Designing a minibinder against a DUF2625 family protein

Let us begin with a tryptophan. It sits on a strand of our target, a DUF2625 family protein from Pseudomonas syringae, just past a loop carrying an aspartate and an arginine, and it is the landmark of the site. Our binder is a helical protein of 74 residues. Every structure and every outcome here is computed, and none is measured.

Here is the target: MKELKDLVDHRESALPLVEEMLADASVNHQLLPSSAESSSVLTRLQVTTRSTLGTIAYHTGGLLIDRGWLRVLGSGHPLLPRNLADWNEGRADGCLLVADDVVGGFFAINGGGLGDDVGEMYYWAPDTLKWEQLEIAVVNFFRTPQSVIVRPLAAHIDWAAYSPVS

And here is the starting binder: MIEDLKDERIENMRERLGQIKEYLEEQGDEEAEELIKEVDELLEIVDEQIENGEDDEVLKKVVKKMYEIIEAIE

Folding the sequences together gives this model.
Amino acid sequence: MKELKDLVDHRESALPLVEEMLADASVNHQLLPSSAESSSVLTRLQVTTRSTLGTIAYHTGGLLIDRGWLRVLGSGHPLLPRNLADWNEGRADGCLLVADDVVGGFFAINGGGLGDDVGEMYYWAPDTLKWEQLEIAVVNFFRTPQSVIVRPLAAHIDWAAYSPVS
Amino acid sequence: MIEDLKDERIENMRERLGQIKEYLEEQGDEEAEELIKEVDELLEIVDEQIENGEDDEVLKKVVKKMYEIIEAIE
């Protein structure tokens, strides 16, 4: 396992990239201050701050999108008390849980446990109780009015750059 | 494994209903006060389900009402 000093890179941090992505999106957002657990979270995840995942996990307590209606997990904060490491421990096998939404849905990066398409985003819908590839979930939800609000917000995140591996 | 998020679903739903209520309280208008009453009804249902056991059809209706409340805010 790499030590914290090998995971944190102050000169090549992805934080400016995360800030740029959020500024380019026409959606309200807030980066929460990082928690005292940030070093532990990063070390348990074994990702670097050169990745967007590692930067969010270390440099933020999480991201609130559109008043927190979509929340991307980080190191923890009172407005998002789950941290990436604790939330995934015992819950994730072959994936990484990374976000939740205002209706109780969850988002995960597939690591092989949800399907063959490693690195793709999946959504656990609280009404169907099933994981679906985000693209598939979006198509099914757009046939119902209830999904119009949450799904477009998720599309403002560049999930392809949101990788657990650096 | 991941299919077992049902317990986390209901805890997340309760947390999110509380946050929606706080948002509505900050708005303070008449429409927001009516939506708060709907949120409180959903919170009662969720709390009962946590204590007495989850029924997927009941919670599906809660999710549908949460969507309706969010759509009314937008």
């Amino acid at each position: 396992m790499k030590e914290l000093k090998d995971l944190v890179d102050h000169r090549e941090s992805a934080l400016p990239l995360v800030e740029e992505m959020l500024a380019d999106a026409s959606v309200n957002h807030q980066l929460l201050p990082s928690s005292a657990e940030s070093s532990s979270v990063l070390t348990r995840l074994q990702v670097t701050t050169r990745s967007t995942l590692g930067t969010i996990a270390y440099h933020t307590g999480g991201l609130l999108i559109d008043r927190g209606w979509l929340r991307v997990l980080g190191s923890g904060h009172p407005l998002l008390p789950r941290n990436l490491a604790d939330w995934n421990e015992g819950r994730a096998d072959g994936c990484l849980l990374v976000a939740d939404d205002v209706v109780g849905g969850f988002f995960a990066i597939n690591g092989g446990g949800l399907g063959d398409d490693v690195g793709e985003m999946y959504y656990w819908a609280p009404d169907t109780l099933k994981w679906e590839q985000l693209e598939i979930a979006v198509v099914n939800f757009f046939r119902t009015p209830q999904s119009v609000i949450v799904r477009p917000l998720a599309a403002h995140i560049d999930w392809a750059a949101y990788s657990p591996v650096s | 494994m991941i299919e077992d998020l049902k317990d986390e679903r209901i805890e997340n739903m309760r947390e999110r209903l509380g946050q929606i209520k706080e948002y509505l309280e900050e708005q303070g208008d008449e429409e927001a006060e009516e939506l708060i009453k709907e949120v409180d009804e959903l919170l009662e249902i969720v709390d009962e389900q946590i204590e007495n056991g989850e029924d997927d059809e009941v919670l599906k209706k809660v999710v549908k009402k949460m969507y309706e409340i969010i759509e009314a805010i937008e």

That tryptophan is the target's Trp69. The binder faces the site with its first and third helices. A script chooses the swaps, always in the binder, and each mutant is built from the best design so far and compared with it.

1. We start with Glu74→Asp at the binder's tail. The glutamate rests on the target's Trp69 and forms a salt bridge with Arg67, close to the like charge of Asp66. This mutant is predicted to be neither a stronger nor a weaker binder. Aspartate keeps the bridge but leaves both Trp69 and Asp66, so perhaps loss and relief cancel. Glu74 stays.

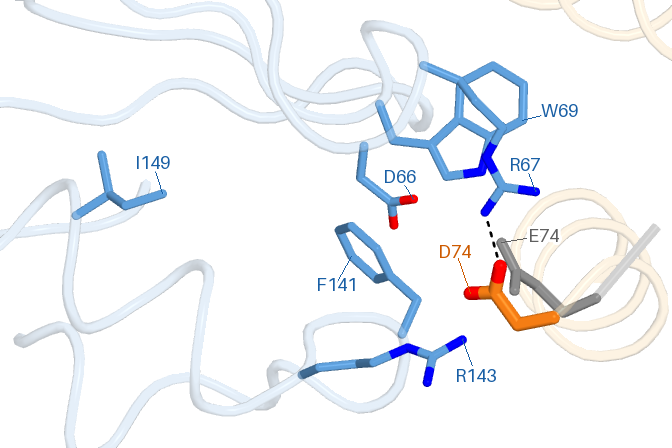
Glu74→Asp near the target's Asp66, Arg67 and Trp69, with the old side chain gray, the new one orange and target residues blue, as in all the close-ups. Dashes in these pictures mark polar contacts in a single prediction; some don't hold up in repeat predictions, and the text doesn't count them.

2. Next is Glu15→Lys, in the first helix, where the glutamate pairs with the target's Arg71. The predicted grip loosens greatly, and the binder can no longer be placed with confidence. We have no new contacts to read, but setting a positive charge against an arginine is the likely trouble. We keep Glu15.

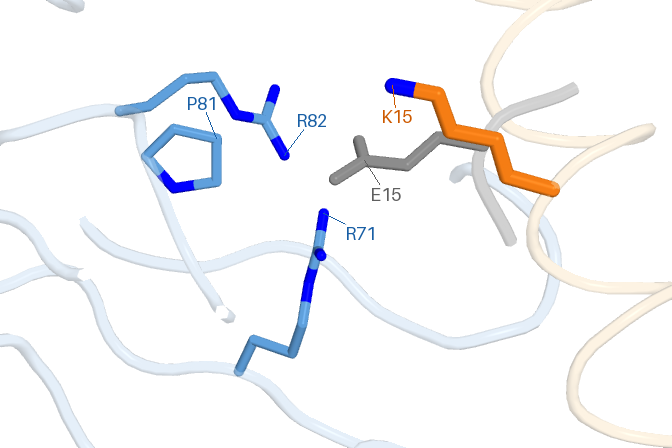
Glu15→Lys beside the target's Arg71, Pro81 and Arg82.

3. Consider Leu5→Val. This first-helix leucine lies against an aromatic cluster on the target: Phe106, Trp124 and Trp131. Predicted affinity is neither raised nor lowered. The smaller valine loses Trp131, while the binder's Arg16 gains a salt bridge to the target's Asp100, which may compensate. Leucine stays.

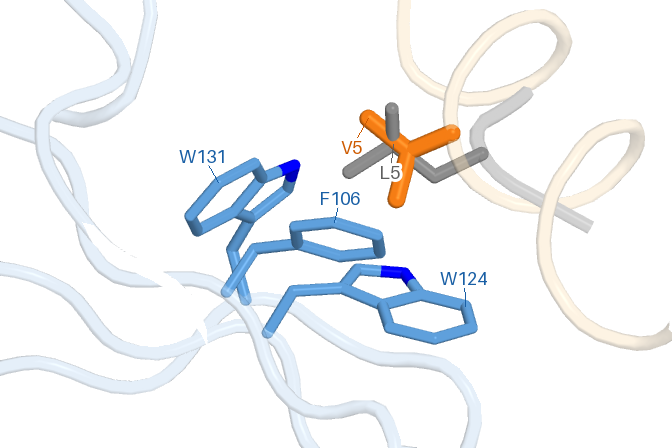
Leu5→Val with the target's Phe106, Trp124 and Trp131.

4. One residue along, Lys6→Arg replaces a lysine that leans on the target's Leu129. The swap likely favors complex formation. Arginine touches the same leucine, while elsewhere the binder's Arg16 pairs with Asp100 and its Arg9 leaves Leu129. The contacts do not really explain the gain, since that salt bridge also appears in the previous mutant. This becomes the best design so far.

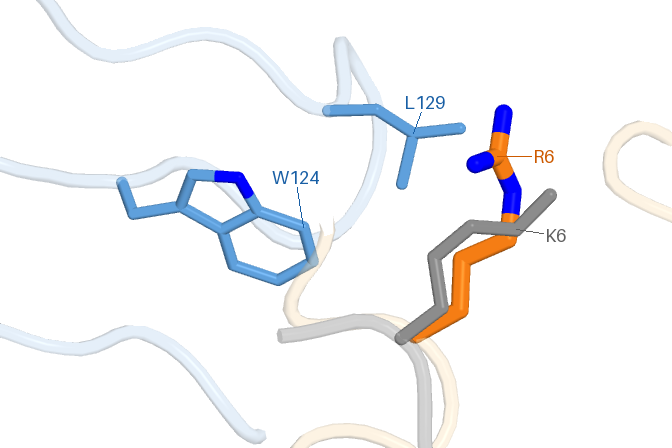
Lys6→Arg near the target's Trp124 and Leu129.

5. With Leu5→His we return to the leucine on Phe106, Trp124 and Trp131. The modelled interaction is weakened. Histidine keeps these partners and adds the target's Leu97, so contact is not lacking. More likely, a polar ring is costly to bury in so greasy a patch. We discard the swap.

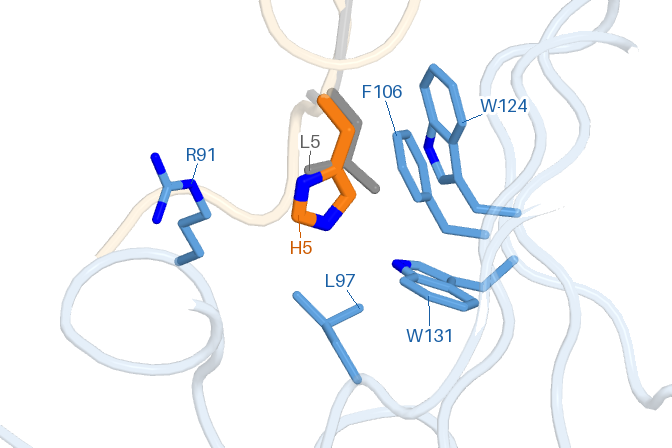
Leu5→His among the target's Leu97, Phe106, Trp124 and Trp131.

6. Arg16→Leu changes a busy residue in the first helix. The arginine hydrogen-bonds to the target's backbone at Gly68, Trp69 and Asp101, pairs with Asp100, and lies against Trp69, Val102 and the similarly charged Arg71. The mutant is the weaker binder in the prediction. Leucine retains only Arg71 and Val102, and apparently offers too little to repay the lost polar bonds. Arg16 stays.

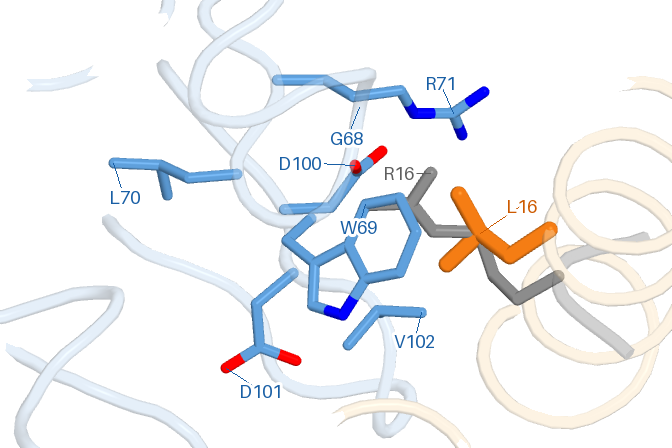
Arg16→Leu with the target's Gly68, Trp69, Arg71, Asp100, Asp101 and Val102.

7. Now a combination: Glu8→Pro + Arg16→His + Asp56→Glu + Tyr67→His. Glu8 bridges to the target's Arg91 and touches Trp87 and Phe106, and Arg16 holds the network we just saw. In the third helix, Asp56 meets Leu129 and Tyr67 meets Val103. The computed grip loosens. Pro8 loses the bridge, His16 keeps several hydrogen bonds but leaves Trp69, Glu56 stays on Leu129, and His67 only grazes Gln146. Proline may also strain the helix, but we cannot single out a cause. None of these is kept.

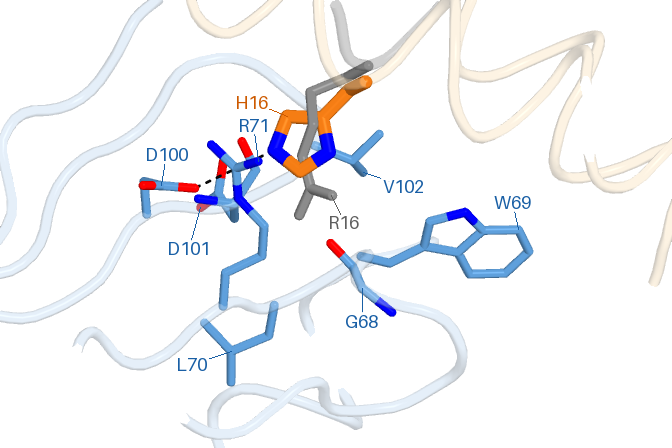
The Arg16→His swap with the target's Gly68, Arg71, Asp100, Asp101 and Val102.

8. Take Ile2→Asn, at the start of the first helix. Isoleucine touches the target's Arg91, Cys95 and Trp131, and its backbone hydrogen-bonds to Trp131. Expected affinity is essentially unchanged. Asparagine merely brushes Trp124 and Trp131, which suggests that the isoleucine's packing contributes little. The best design so far stands.

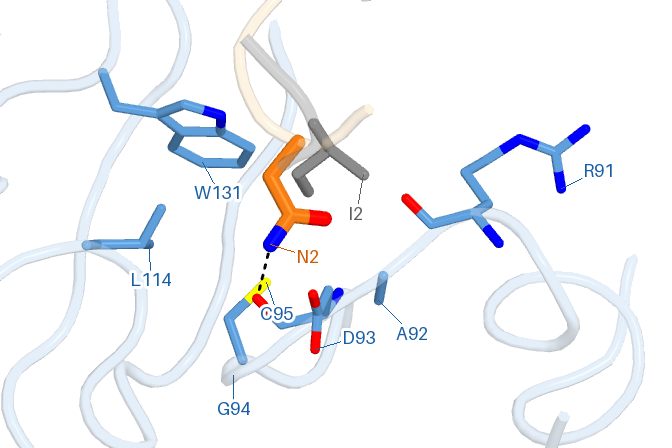
Ile2→Asn near the target's Arg91, Cys95 and Trp131.

9. Leu5→Ile rearranges the side chain that sits on Phe106, Trp124 and Trp131. This likely disfavors complex formation. Isoleucine trades Trp131 for Leu97, and the binder's Arg16 and Ile73 stop packing against Trp69. Branching next to the backbone may suit this helical position less well. Leucine remains.

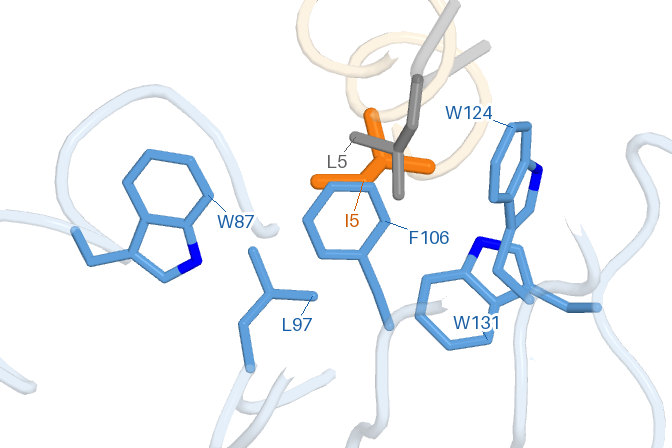
Leu5→Ile with the target's Leu97, Phe106, Trp124 and Trp131.

10. Asp56→Leu alters the third-helix aspartate lying on the target's Leu129. The interaction is predicted to weaken. Leucine touches the same residue, so the cause is not evident locally. Farther off, the binder's Asn12 and Arg16 lose hydrogen bonds to the target's backbone, though Asn12 gains one to Arg82, hinting at a small reseating. We keep aspartate.

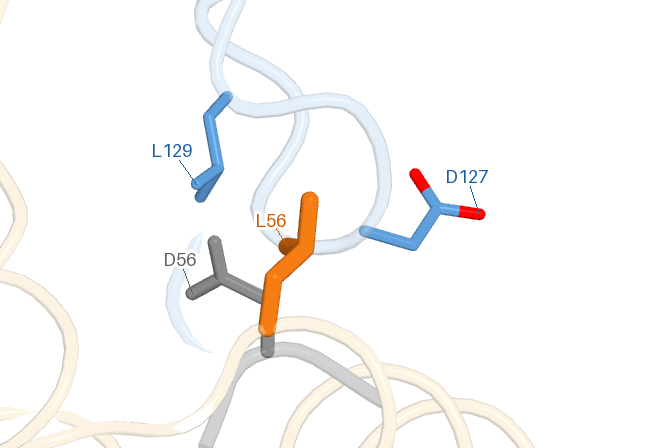
Asp56→Leu beside the target's Asp127 and Leu129.

11. Leu5→Val comes up again at the aromatic cluster, now with Arg6 next door. This mutant is computed to be the weaker binder. Valine reaches the whole cluster plus Leu97, while the binder's Asn12 loses its bond to the Asp101 backbone. The contacts do not settle why the earlier tolerance disappears, but the background evidently can matter. Leu5 stays.

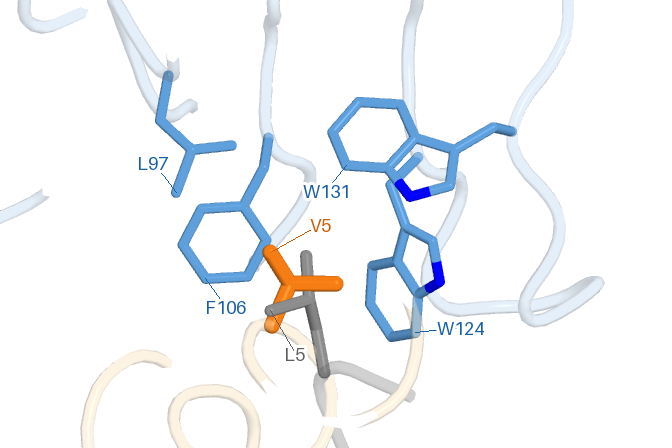
Leu5→Val among the target's Leu97, Phe106, Trp124 and Trp131.

12. Met1→Gln changes the binder's first residue, which rests on the target's Gly113. The modelled grip neither tightens nor loosens. Glutamine just skims Gly90, and the binder gains some packing elsewhere while losing the bridge to Asp100. This terminus probably carries little load, and we retain methionine.

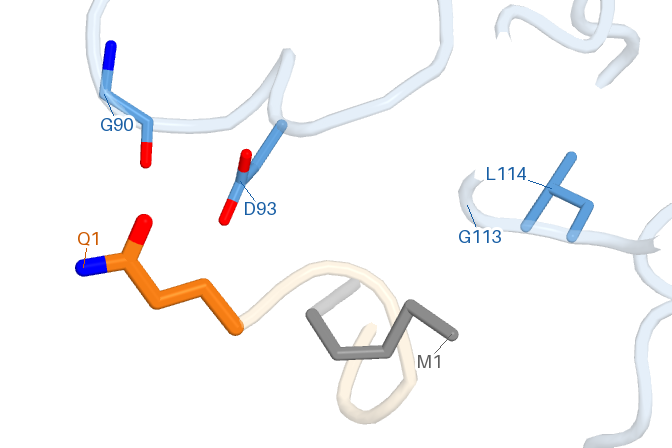
Met1→Gln near the target's Gly90, Gly113 and Leu114.

13. Consider Arg16→Phe, which replaces the arginine bonded to the target's backbone and Asp100 and lying beside Arg71. Predicted affinity is raised. The ring settles against Arg71, Asp101 and Val102, and the binder's Asn12 exchanges its backbone bond for hydrogen bonds to Arg82 and Asp100. Leucine also removes the charge clash with Arg71, so that cannot be the whole story. A broad, flat ring plausibly fills this spot better. This is our new best design so far.

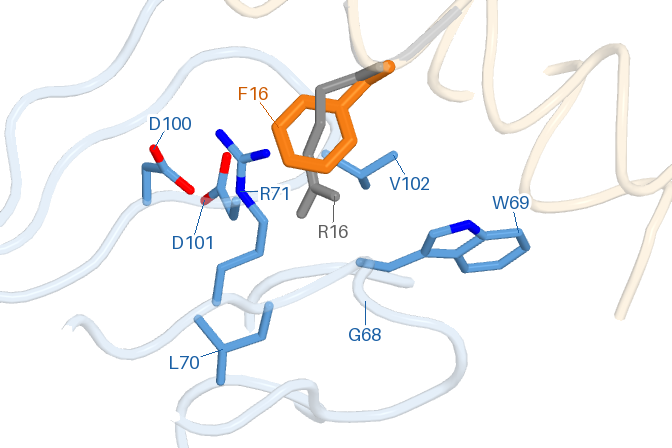
Arg16→Phe with the target's Arg71, Asp100, Asp101 and Val102.

14. Tyr23→Gln lies farther along the first helix, where tyrosine both leans on and hydrogen-bonds to the target's Arg67. The swap likely disfavors complex formation. Glutamine makes only glancing contact with Arg67 and Trp69, presumably lacking the ring's reach and surface. Tyr23 stays.

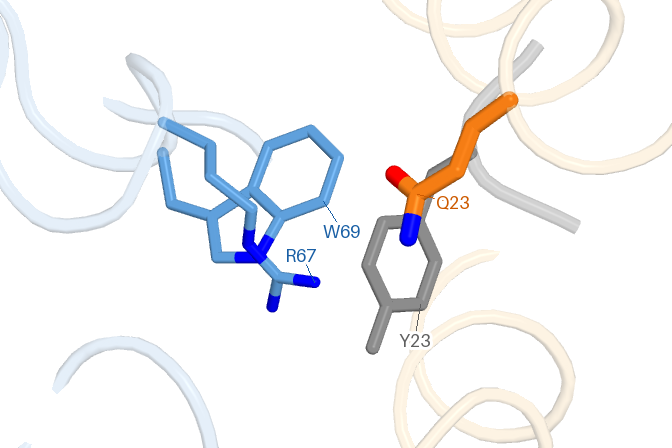
Tyr23→Gln beside the target's Arg67 and Trp69.

15. Here we have Glu3→Gly + Glu8→Met + Val63→Ile + Ile73→Leu. Glu3 only skirts the target's Trp124, Leu129 and Trp131, and Glu8 bridges to Arg91. Val63, in the third helix, touches Pro126, and Ile73, in the tail, touches Trp69. The predicted interaction is greatly weakened. Met8 keeps its packing without the bridge, Ile63 adds Val103, and neither Gly3 nor Leu73 holds a lasting contact. The lost bridge, the lost Trp69 contact and a helix loosened by glycine could all contribute. We discard the set.

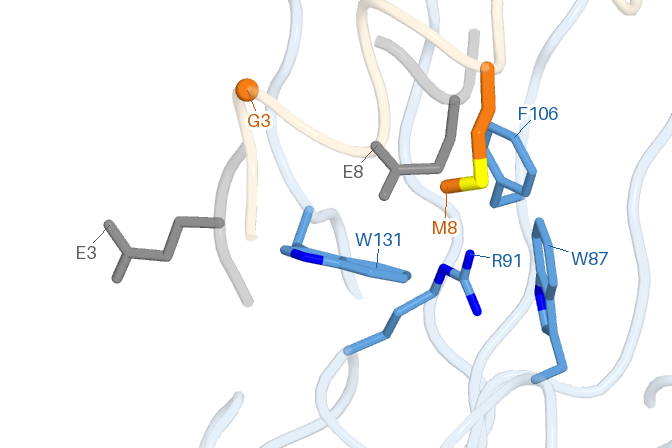
Glu8→Met + Glu3→Gly near the target's Trp87, Arg91, Phe106 and Trp131.

16. Ile70→Lys changes a third-helix residue nestled against the target's Trp69, Val102 and Ile149. The mutant is expected to be the weaker binder. Lysine keeps Trp69 and forms a salt bridge with Asp66, but leaves Val102 and Ile149. The binder's Tyr23 also loses Arg67, and its Ile20 loses Val102. In this setting, the bridge seems not to cover those losses. Ile70 stays.

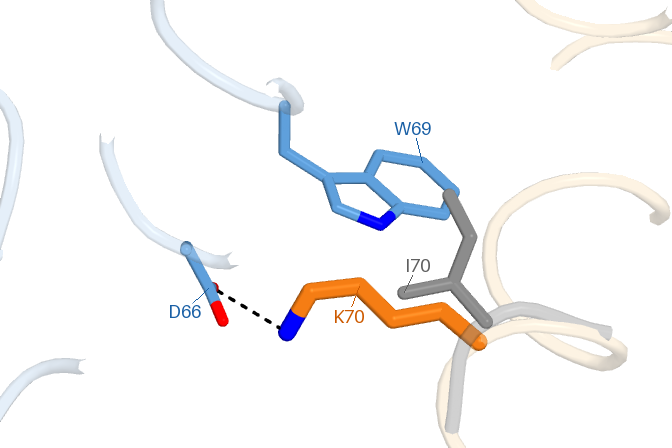
Ile70→Lys with the target's Asp66 and Trp69, the old binder overlaid on the new pose.

17. Now take Ile2→Asn + Gln19→Ile + Glu22→Tyr + Ile70→Lys. Ile2 touches the target's Arg91, Ala92, Cys95, Leu97 and Trp131, and Ile70 sits on Trp69, Val102 and Ile149. In the first helix, Gln19 hardly meets Arg67, Gly68 and Arg71, and Glu22 has no stable partner. The predicted grip tightens greatly, and the binder shifts on the target. Ile19 now lies against Leu64, Gly68, Arg71 and Leu79, with Tyr22 also on Leu79. Asn2 hydrogen-bonds to Trp124, and Lys70 bridges to Asp66 while touching Arg67 and Trp69. It is tempting to credit the new hydrophobic patch, since the Asn2 and Lys70 swaps bring no gain singly. But positions 19 and 22 are never tested alone, and the shifted pose may change what each swap is worth. We keep all four.

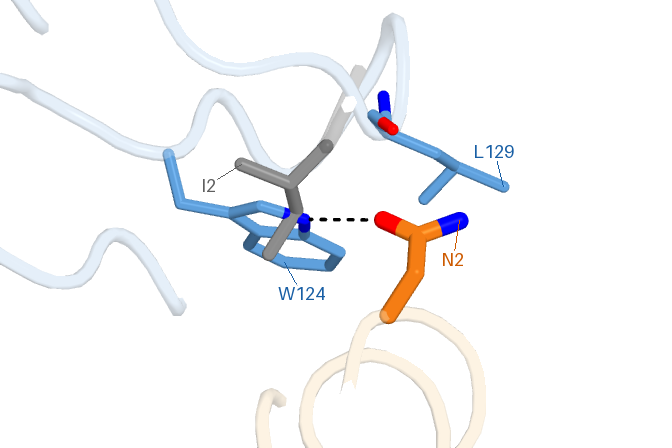
The Ile2→Asn swap near the target's Trp124 and Leu129, the old binder overlaid on the new pose.

That mutant is the best overall, with a confidently modelled interface and far better predicted binding than the start. It carries Ile2→Asn + Lys6→Arg + Arg16→Phe + Gln19→Ile + Glu22→Tyr + Ile70→Lys.

Its sequence is: MNEDLRDERIENMREFLGIIKYYLEEQGDEEAEELIKEVDELLEIVDEQIENGEDDEVLKKVVKKMYEIKEAIE

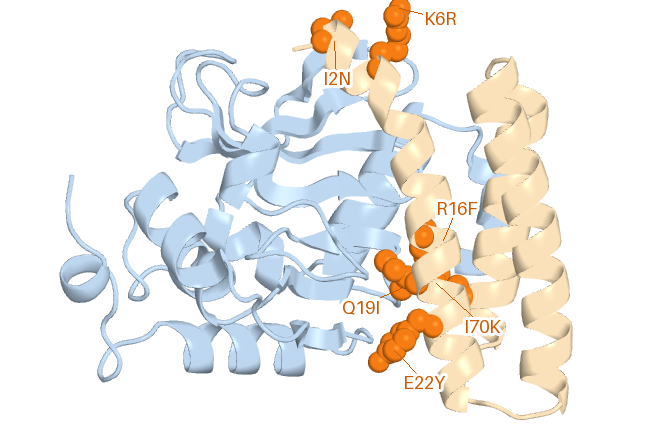
The final complex, with the target pale blue, the binder pale orange and the side chains that differ from the start as orange spheres.

So what does this target want? The predictions favor a first helix that carries most of the interface. They favor leucine at binder position 5 for the target's Phe106, Trp124 and Trp131, and arginine at 6 beside Leu129. In the middle, they favor glutamate at 15 facing Arg71, and phenylalanine at 16, which ends up against Gly68, Trp69 and Val102. Tyrosine suits position 23, against Arg67. As a package, they favor isoleucine at 19 and tyrosine at 22 over the Leu64 and Leu79 patch, with asparagine at 2 and lysine at 70 reaching Asp66.

The predictions argue most strongly against reversing the charge at 15. They also discourage histidine or β-branched residues at 5, leucine at 16 or 56, glutamine at 23, and lysine at 70 on its own. Both combinations that replace Glu8 fare worse, though its share is unknown. The ends of the binder, at positions 1, 2 and 74, appear the most forgiving.